Side-chain swaps in a minibinder against a Nostocales DUF2808 domain-containing protein

The binder, a 64-residue miniprotein, covers a surface made mostly of β-strands and their adjoining loops on a DUF2808 domain-containing protein from Nostocales. The site joins a stretch near the start of the target sequence to strands near its end. All structures and binding effects described here come from prediction, not measurement.

Target sequence: MKNISRLSKAVLALSFGLCLLPISKTYAANTDVTVPLSARTTYNQTNVSTATYYFTVAVPASATKPLQQVTLTQIQGGENIEFDAQQSSAFVGTSDRAGENLPVAIASNPNQDNTVTIQFAQPLPPGQTVTIALKPYRNPAYEGFYLFNVKAAPVDQSTEGQSLGVAGLQFYQNDF

Starting binder sequence: EKFVVRLFEDADDPDGFYSPYFYVPKKEAEKNGLLPGVRYEAEKIGDNPDNPNLPTYRFTRLDQ

Predicted structure:
Amino acid sequence: MKNISRLSKAVLALSFGLCLLPISKTYAANTDVTVPLSARTTYNQTNVSTATYYFTVAVPASATKPLQQVTLTQIQGGENIEFDAQQSSAFVGTSDRAGENLPVAIASNPNQDNTVTIQFAQPLPPGQTVTIALKPYRNPAYEGFYLFNVKAAPVDQSTEGQSLGVAGLQFYQNDF
Amino acid sequence: EKFVVRLFEDADDPDGFYSPYFYVPKKEAEKNGLLPGVRYEAEKIGDNPDNPNLPTYRFTRLDQ
């Protein structure tokens, strides 16, 4: 065992590392990540009046009270986007794998002009994925990022809510 | 189904990275080697097999 720790261990470590490197996958180039909050639009051009924005939200598994309300607050963008509450809806799952429709009441906060509140008829099961389909009256006229802070709360207890993060949409101006 | 994204930091939200389309908790990004400012091709590949209520995206790093 003498002299092995000086040279043999270094050589073995280098040789073993080299043999593993050619077999190892390039994990940094291809990785799978689960996201708890996302947003998509069907049309990303400015001024389009037929778009739908899908906000997909993972309901926190560890909420201390049943969550039944989701609030979107626009925190960035060249103009405030206004939504047609009567044409807006919610459903279980994602926009690509839509499940059961969820009864909701959707309203703008009369004291805040950049906030949309989605009140679900029933508490959201912890860990459920839901999608809120918001229909703007039109896409904004100004291009760029439009960011929304997303908060979930128990019914009528917005101060007991928790932030779920920020999601957004990017809009592009058509050239003419 | 595939789209190009970058992850951005927000000084007012130290717990996650955002993009035009989704939010990634910082702990999850660090666990998986996702870096801010790097271009990725993202593709939704389904729900997480260990947590079927959460959508999963495959990130492939681009040279740009």

Each mutant carries one swap in the binder and is compared with the parent sequence, meaning the best design up to that point.

For P20Q, the predicted binding outlook is negative. In the parent sequence, this loop proline rests against target F145 and forms a backbone hydrogen bond with target L169. The mutant cannot be placed on the target with confidence. Glutamine is polar and flexible, so it may give up both a nonpolar contact and the restraint that shapes the loop.

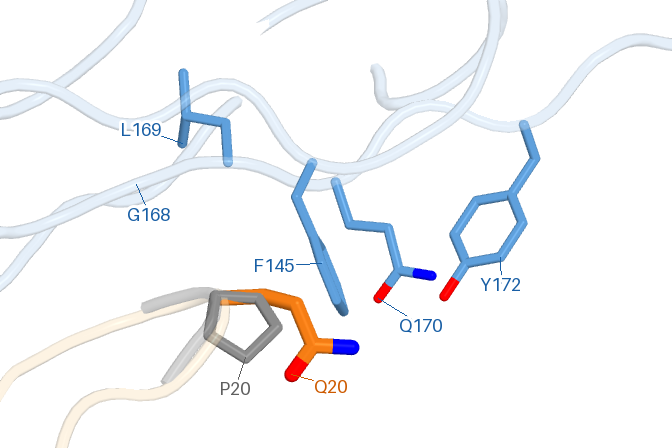
P20Q overlaid on the parent pose near target F145 and L169, with the old side chain gray, the new one orange and target residues blue. Dashes in these pictures mark polar contacts in a single prediction; the text follows the consensus of the predictions, so the two can differ.

With Y23P present, the binder's hold is predicted to loosen. Y23, in the binder's third strand, pairs its backbone with target L37 and lies against target L37, G165 and V166. No reliable pose emerges for the mutant. Proline lacks both the aromatic ring and the amide hydrogen used in strand pairing, and either loss could matter.

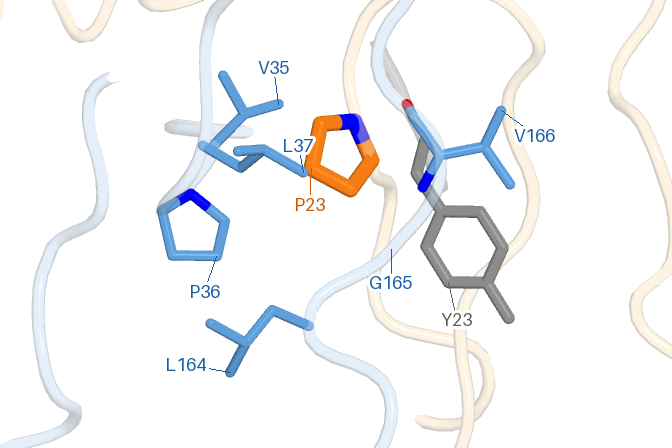
Y23P beside target L37, G165 and V166.

Should L54F be adopted, the target is expected to be held more weakly. Binder L54 sits in a loop touching target T34 and A58, and with phenylalanine there the modelled complex becomes uncertain. The side chain remains hydrophobic, so the rigid, larger ring may simply fit less well.

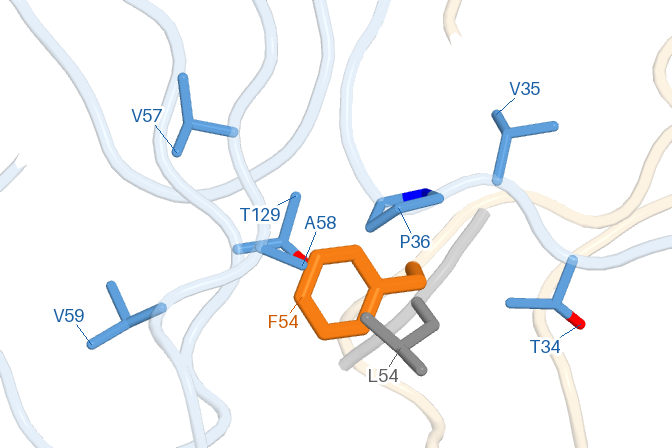
L54F overlaid on the parent pose near target T34 and A58.

P55Y gives a binder predicted to be about as tight as the parent sequence. The position, in the binder's fifth strand, keeps its backbone hydrogen bond with target V35. The tyrosine also leans on target T94 and D96 and hydrogen-bonds to target S95 and D96. Elsewhere, binder Y18 loses contact with target L147, and binder K44 comes near the like charge of target R40. These changes may cancel, and the swap is not kept.

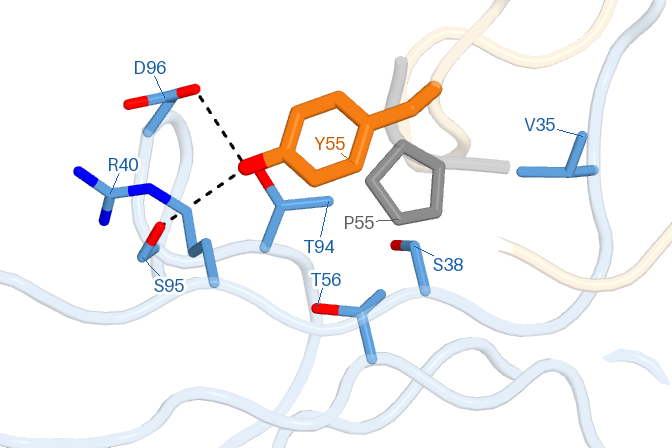
P55Y with target V35, T94, S95 and D96.

The computed outlook for T56H is unfavorable. Binder T56, in the same strand, contacts target D32 and V33 and hydrogen-bonds to target T34. The mutant has no dependable binding geometry. Threonine favors strands and offers a hydroxyl close to the backbone, an arrangement that histidine probably cannot reproduce.

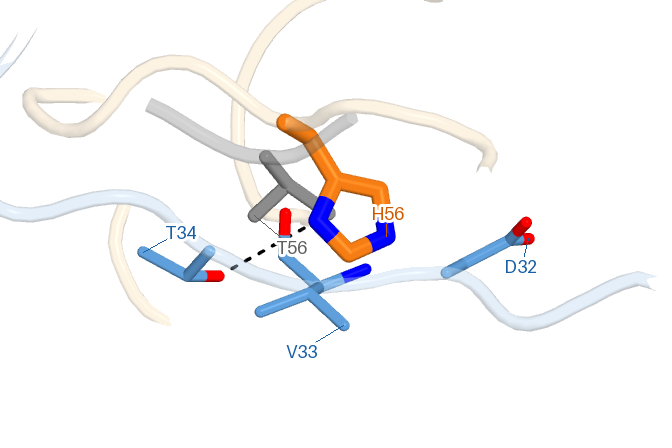
T56H beside target D32, V33 and T34.

Provided P20E is present, the modelled hold on the target slackens. As with glutamine, the pose is too uncertain to show what replaces the proline's contacts with target F145 and L169. Since neutral and charged replacements both fare worse, losing the ring is a likelier cause than adding a charge.

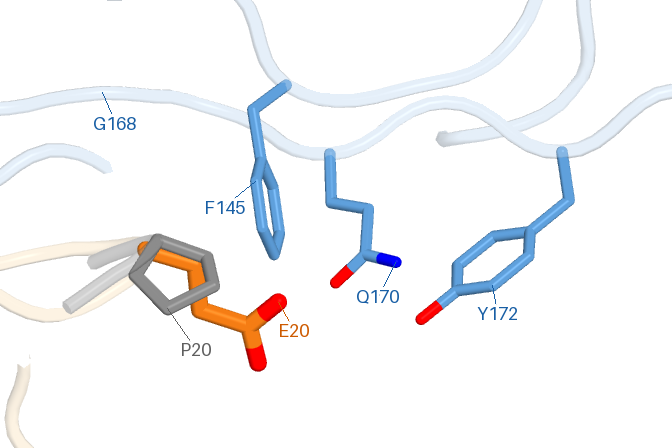
P20E overlaid on the parent pose near target F145, G168 and Y172.

If F8V is adopted, the predicted grip is weaker. Binder F8 lies in a loop and has no steady contact with the target, yet the mutant loses a well-defined pose. Interface contacts do not explain this, although the ring might support the binder's own fold.

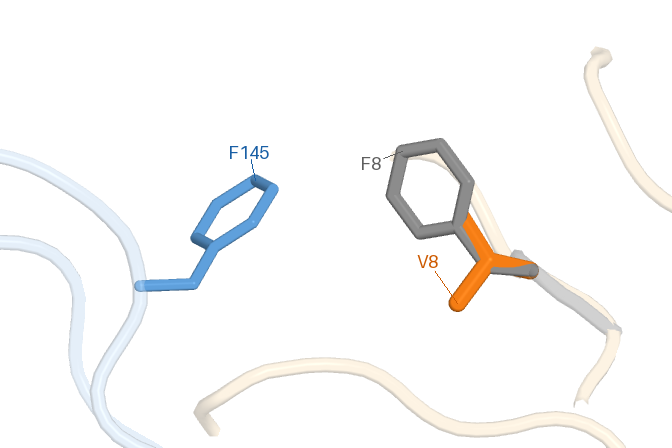
F8V overlaid on the parent pose, with target F145.

L54N yields a looser binder than the parent sequence in the prediction. Asparagine branches like leucine but puts a polar amide where a hydrocarbon meets target T34 and A58, and the complex is no longer confidently modelled. Together with L54F, this suggests that both shape and nonpolar character count here.

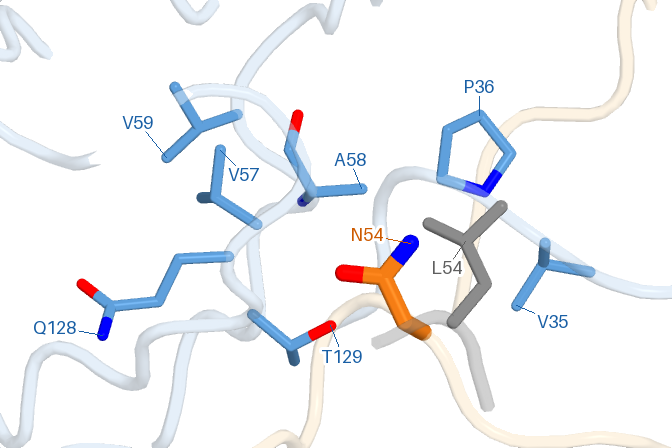
L54N overlaid on the parent pose near target A58 and T129.

For Y21L, the predicted effect on binding is negative. Binder Y21, in a loop, forms a backbone hydrogen bond with target A39. Leucine could in principle do the same, but the mutant finds no convincing placement. That bond alone does not account for the result, and the tyrosine side chain may help position the loop.

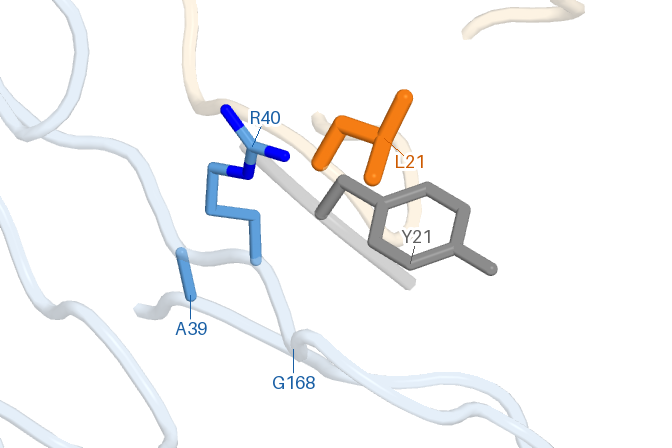
Y21L beside target A39, R40 and G168.

Once R58Y is present, the hold is expected to weaken. R58, in the binder's fifth strand, lies along target N30 and D32 and forms a salt bridge with D32. The mutant's pose is unresolved. Tyrosine has no positive charge to offer the aspartate, which plausibly explains the decline.

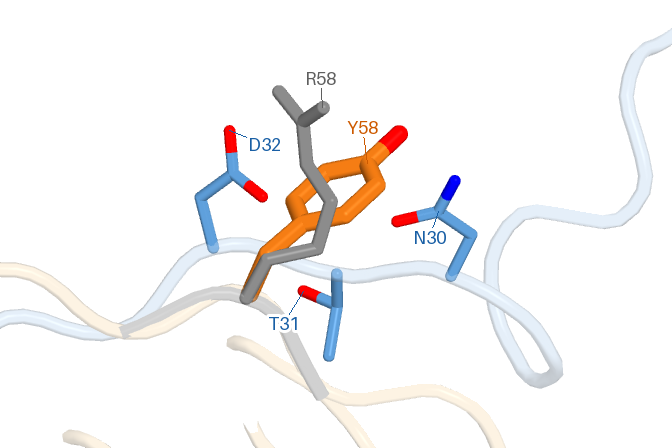
R58Y overlaid on the parent pose near target N30 and D32.

Should L54K be adopted, the model has the target held less firmly, again without a trustworthy pose. Lysine brings a long, charged side chain to the leucine's contact with target T34 and A58. Aromatic, polar and charged replacements all rank lower, pointing to a preference for a moderately sized aliphatic group.

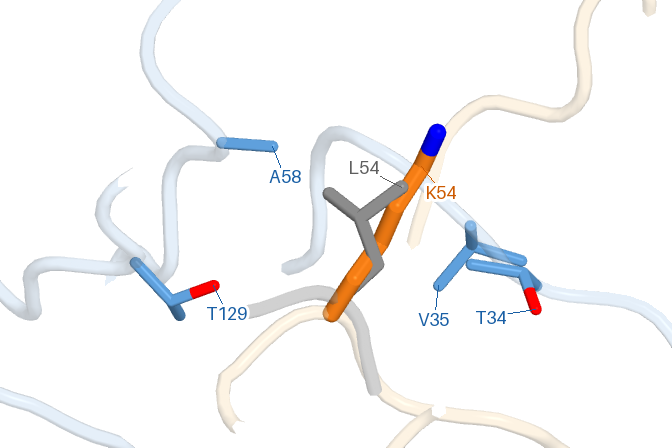
L54K overlaid on the parent pose near target T34 and A58.

With Y21S, the resulting binder is computed to be looser than the parent sequence. Its placement is uncertain, so the backbone bond to target A39 cannot be assessed. Serine retains a hydroxyl and leucine retains hydrophobic bulk, but neither matches tyrosine, perhaps because both lack its ring.

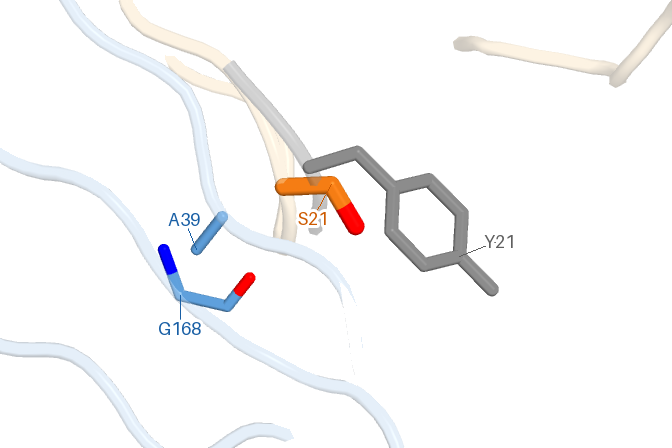
Y21S beside target A39 and G168.

Y18H has a negative predicted outlook. Y18, in the binder's second strand, rests on target L147, and the histidine mutant does not settle into a clear pose. A smaller, more polar ring is probably a poorer partner for the leucine.

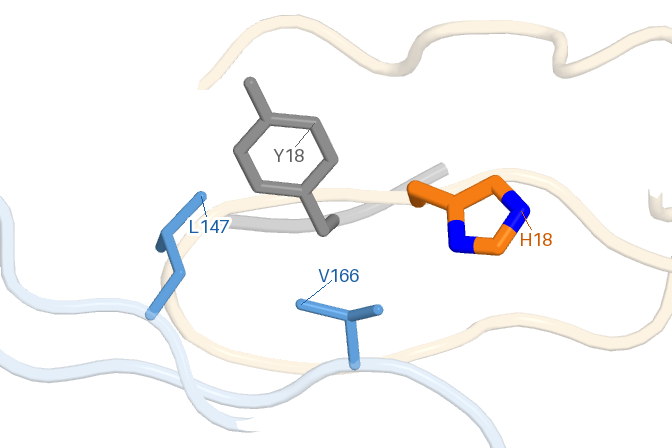
Y18H beside target L147 and V166.

Provided S19Y is present, the predicted hold loosens. Binder S19, in a loop, only grazes target G168, and no credible pose is obtained with tyrosine. So light a contact explains little, though a bulky ring might crowd the target strand or disturb the loop.

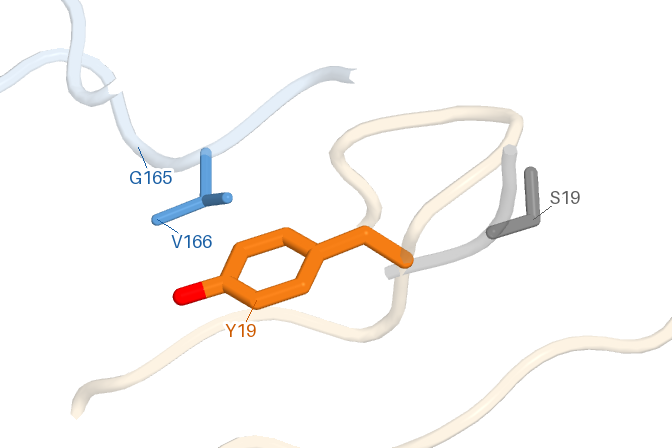
S19Y beside target G165 and V166.

Should K44F be adopted, the target is predicted to be held far more tightly. K44, in the binder's fourth strand, only brushes target T94 and D96, whereas phenylalanine packs against target R40 and D96. A flat, neutral ring can lie along these side chains, and it removes a positive charge from the arginine's neighborhood, both of which may help. Binder P55 gains contacts with target V35 and S38, and binder Y57 with target S38, while binder L34 leaves target T31 and binder L54 leaves target A58. This mutant becomes the parent sequence.

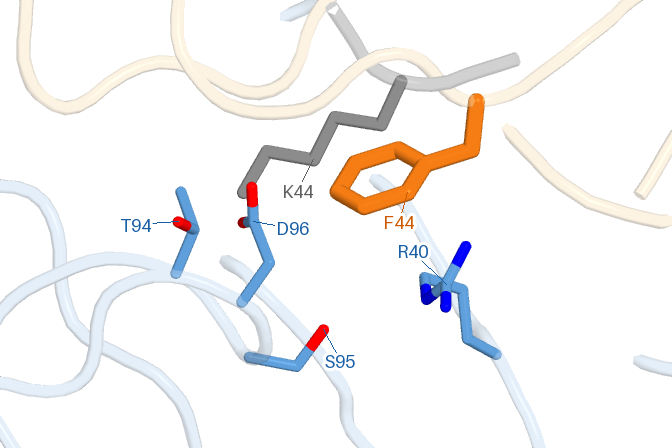
K44F with target R40, T94 and D96.

F59L, made on the K44F background, gives a binder predicted to be far tighter than that parent sequence. Like phenylalanine, the leucine in the binder's fifth strand pairs its backbone with target T31 and packs against target V33. Binder N32 trades a hydrogen bond to target T31 for packing, binder P55 reaches target T94, and binder I45 and T56 lose contact with target D32. These shifts do not clearly explain so large a gain, though the smaller side chain may let the paired strands seat better. The swap is carried forward with K44F.

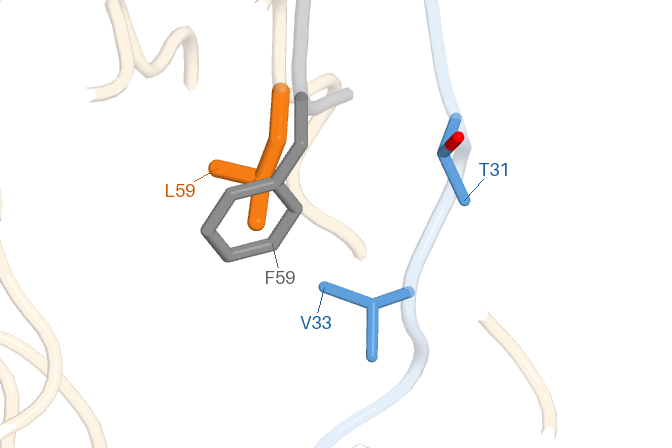
F59L beside target T31 and V33.

For L34V, the computed binding outlook is negative. Binder L34, in a loop, packs against target V33, but the shorter valine scarcely reaches target T31 or V33. Binder E28 gains contact with target V33 and a hydrogen bond to the backbone of target T34, and binder P20 gains a backbone bond with target L169, while binder Y18 loses target L147. The lost hydrophobic packing appears to outweigh the additions, and leucine stays.

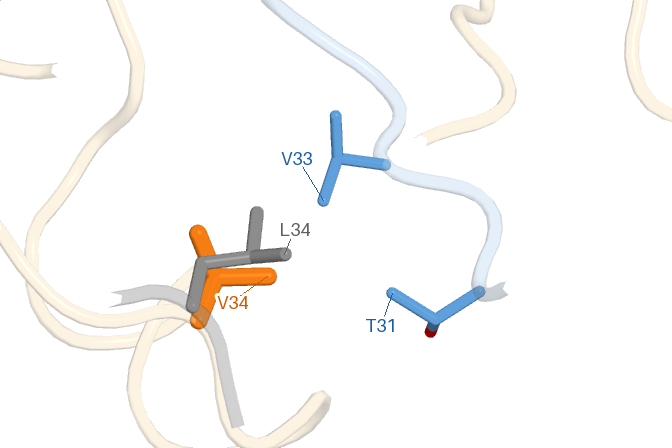
L34V beside target T31 and V33.

The best design overall carries K44F and F59L. It ranks far above the starting binder, and its interface is predicted with confidence.

Final binder sequence: EKFVVRLFEDADDPDGFYSPYFYVPKKEAEKNGLLPGVRYEAEFIGDNPDNPNLPTYRLTRLDQ

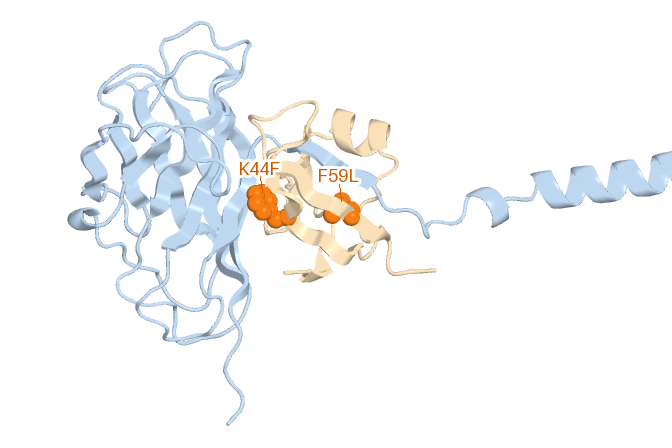
The final complex, with the target pale blue, the binder pale orange and the side chains changed by K44F and F59L as orange spheres.

The predictions favor a binder that pairs its backbone with the target, using binder positions 55, 57 and 59 against target V35, V33 and T31, and positions 21 and 23 against target A39 and L37. Around this frame, they favor phenylalanine at binder position 44 against target R40 and D96, leucine at positions 34 and 59 against target V33, and leucine at 54 beside target T34. Binder T56 supplies a hydroxyl for target T34, and binder R58 a positive charge for target D32. The nonpolar patch that includes target F145, L147, V166 and L169 is best served, among the residues tried, by proline at binder position 20 and tyrosines at 18, 21 and 23. Binder position 55 tolerates tyrosine on the starting background, without a predicted gain.

The modelled outcomes argue against proline at binder position 23, polar replacements at 20, shortening the side chain at 34, and aromatic, polar or charged groups at 54. They also favor keeping binder F8 and S19, even though these make little or no contact with the target.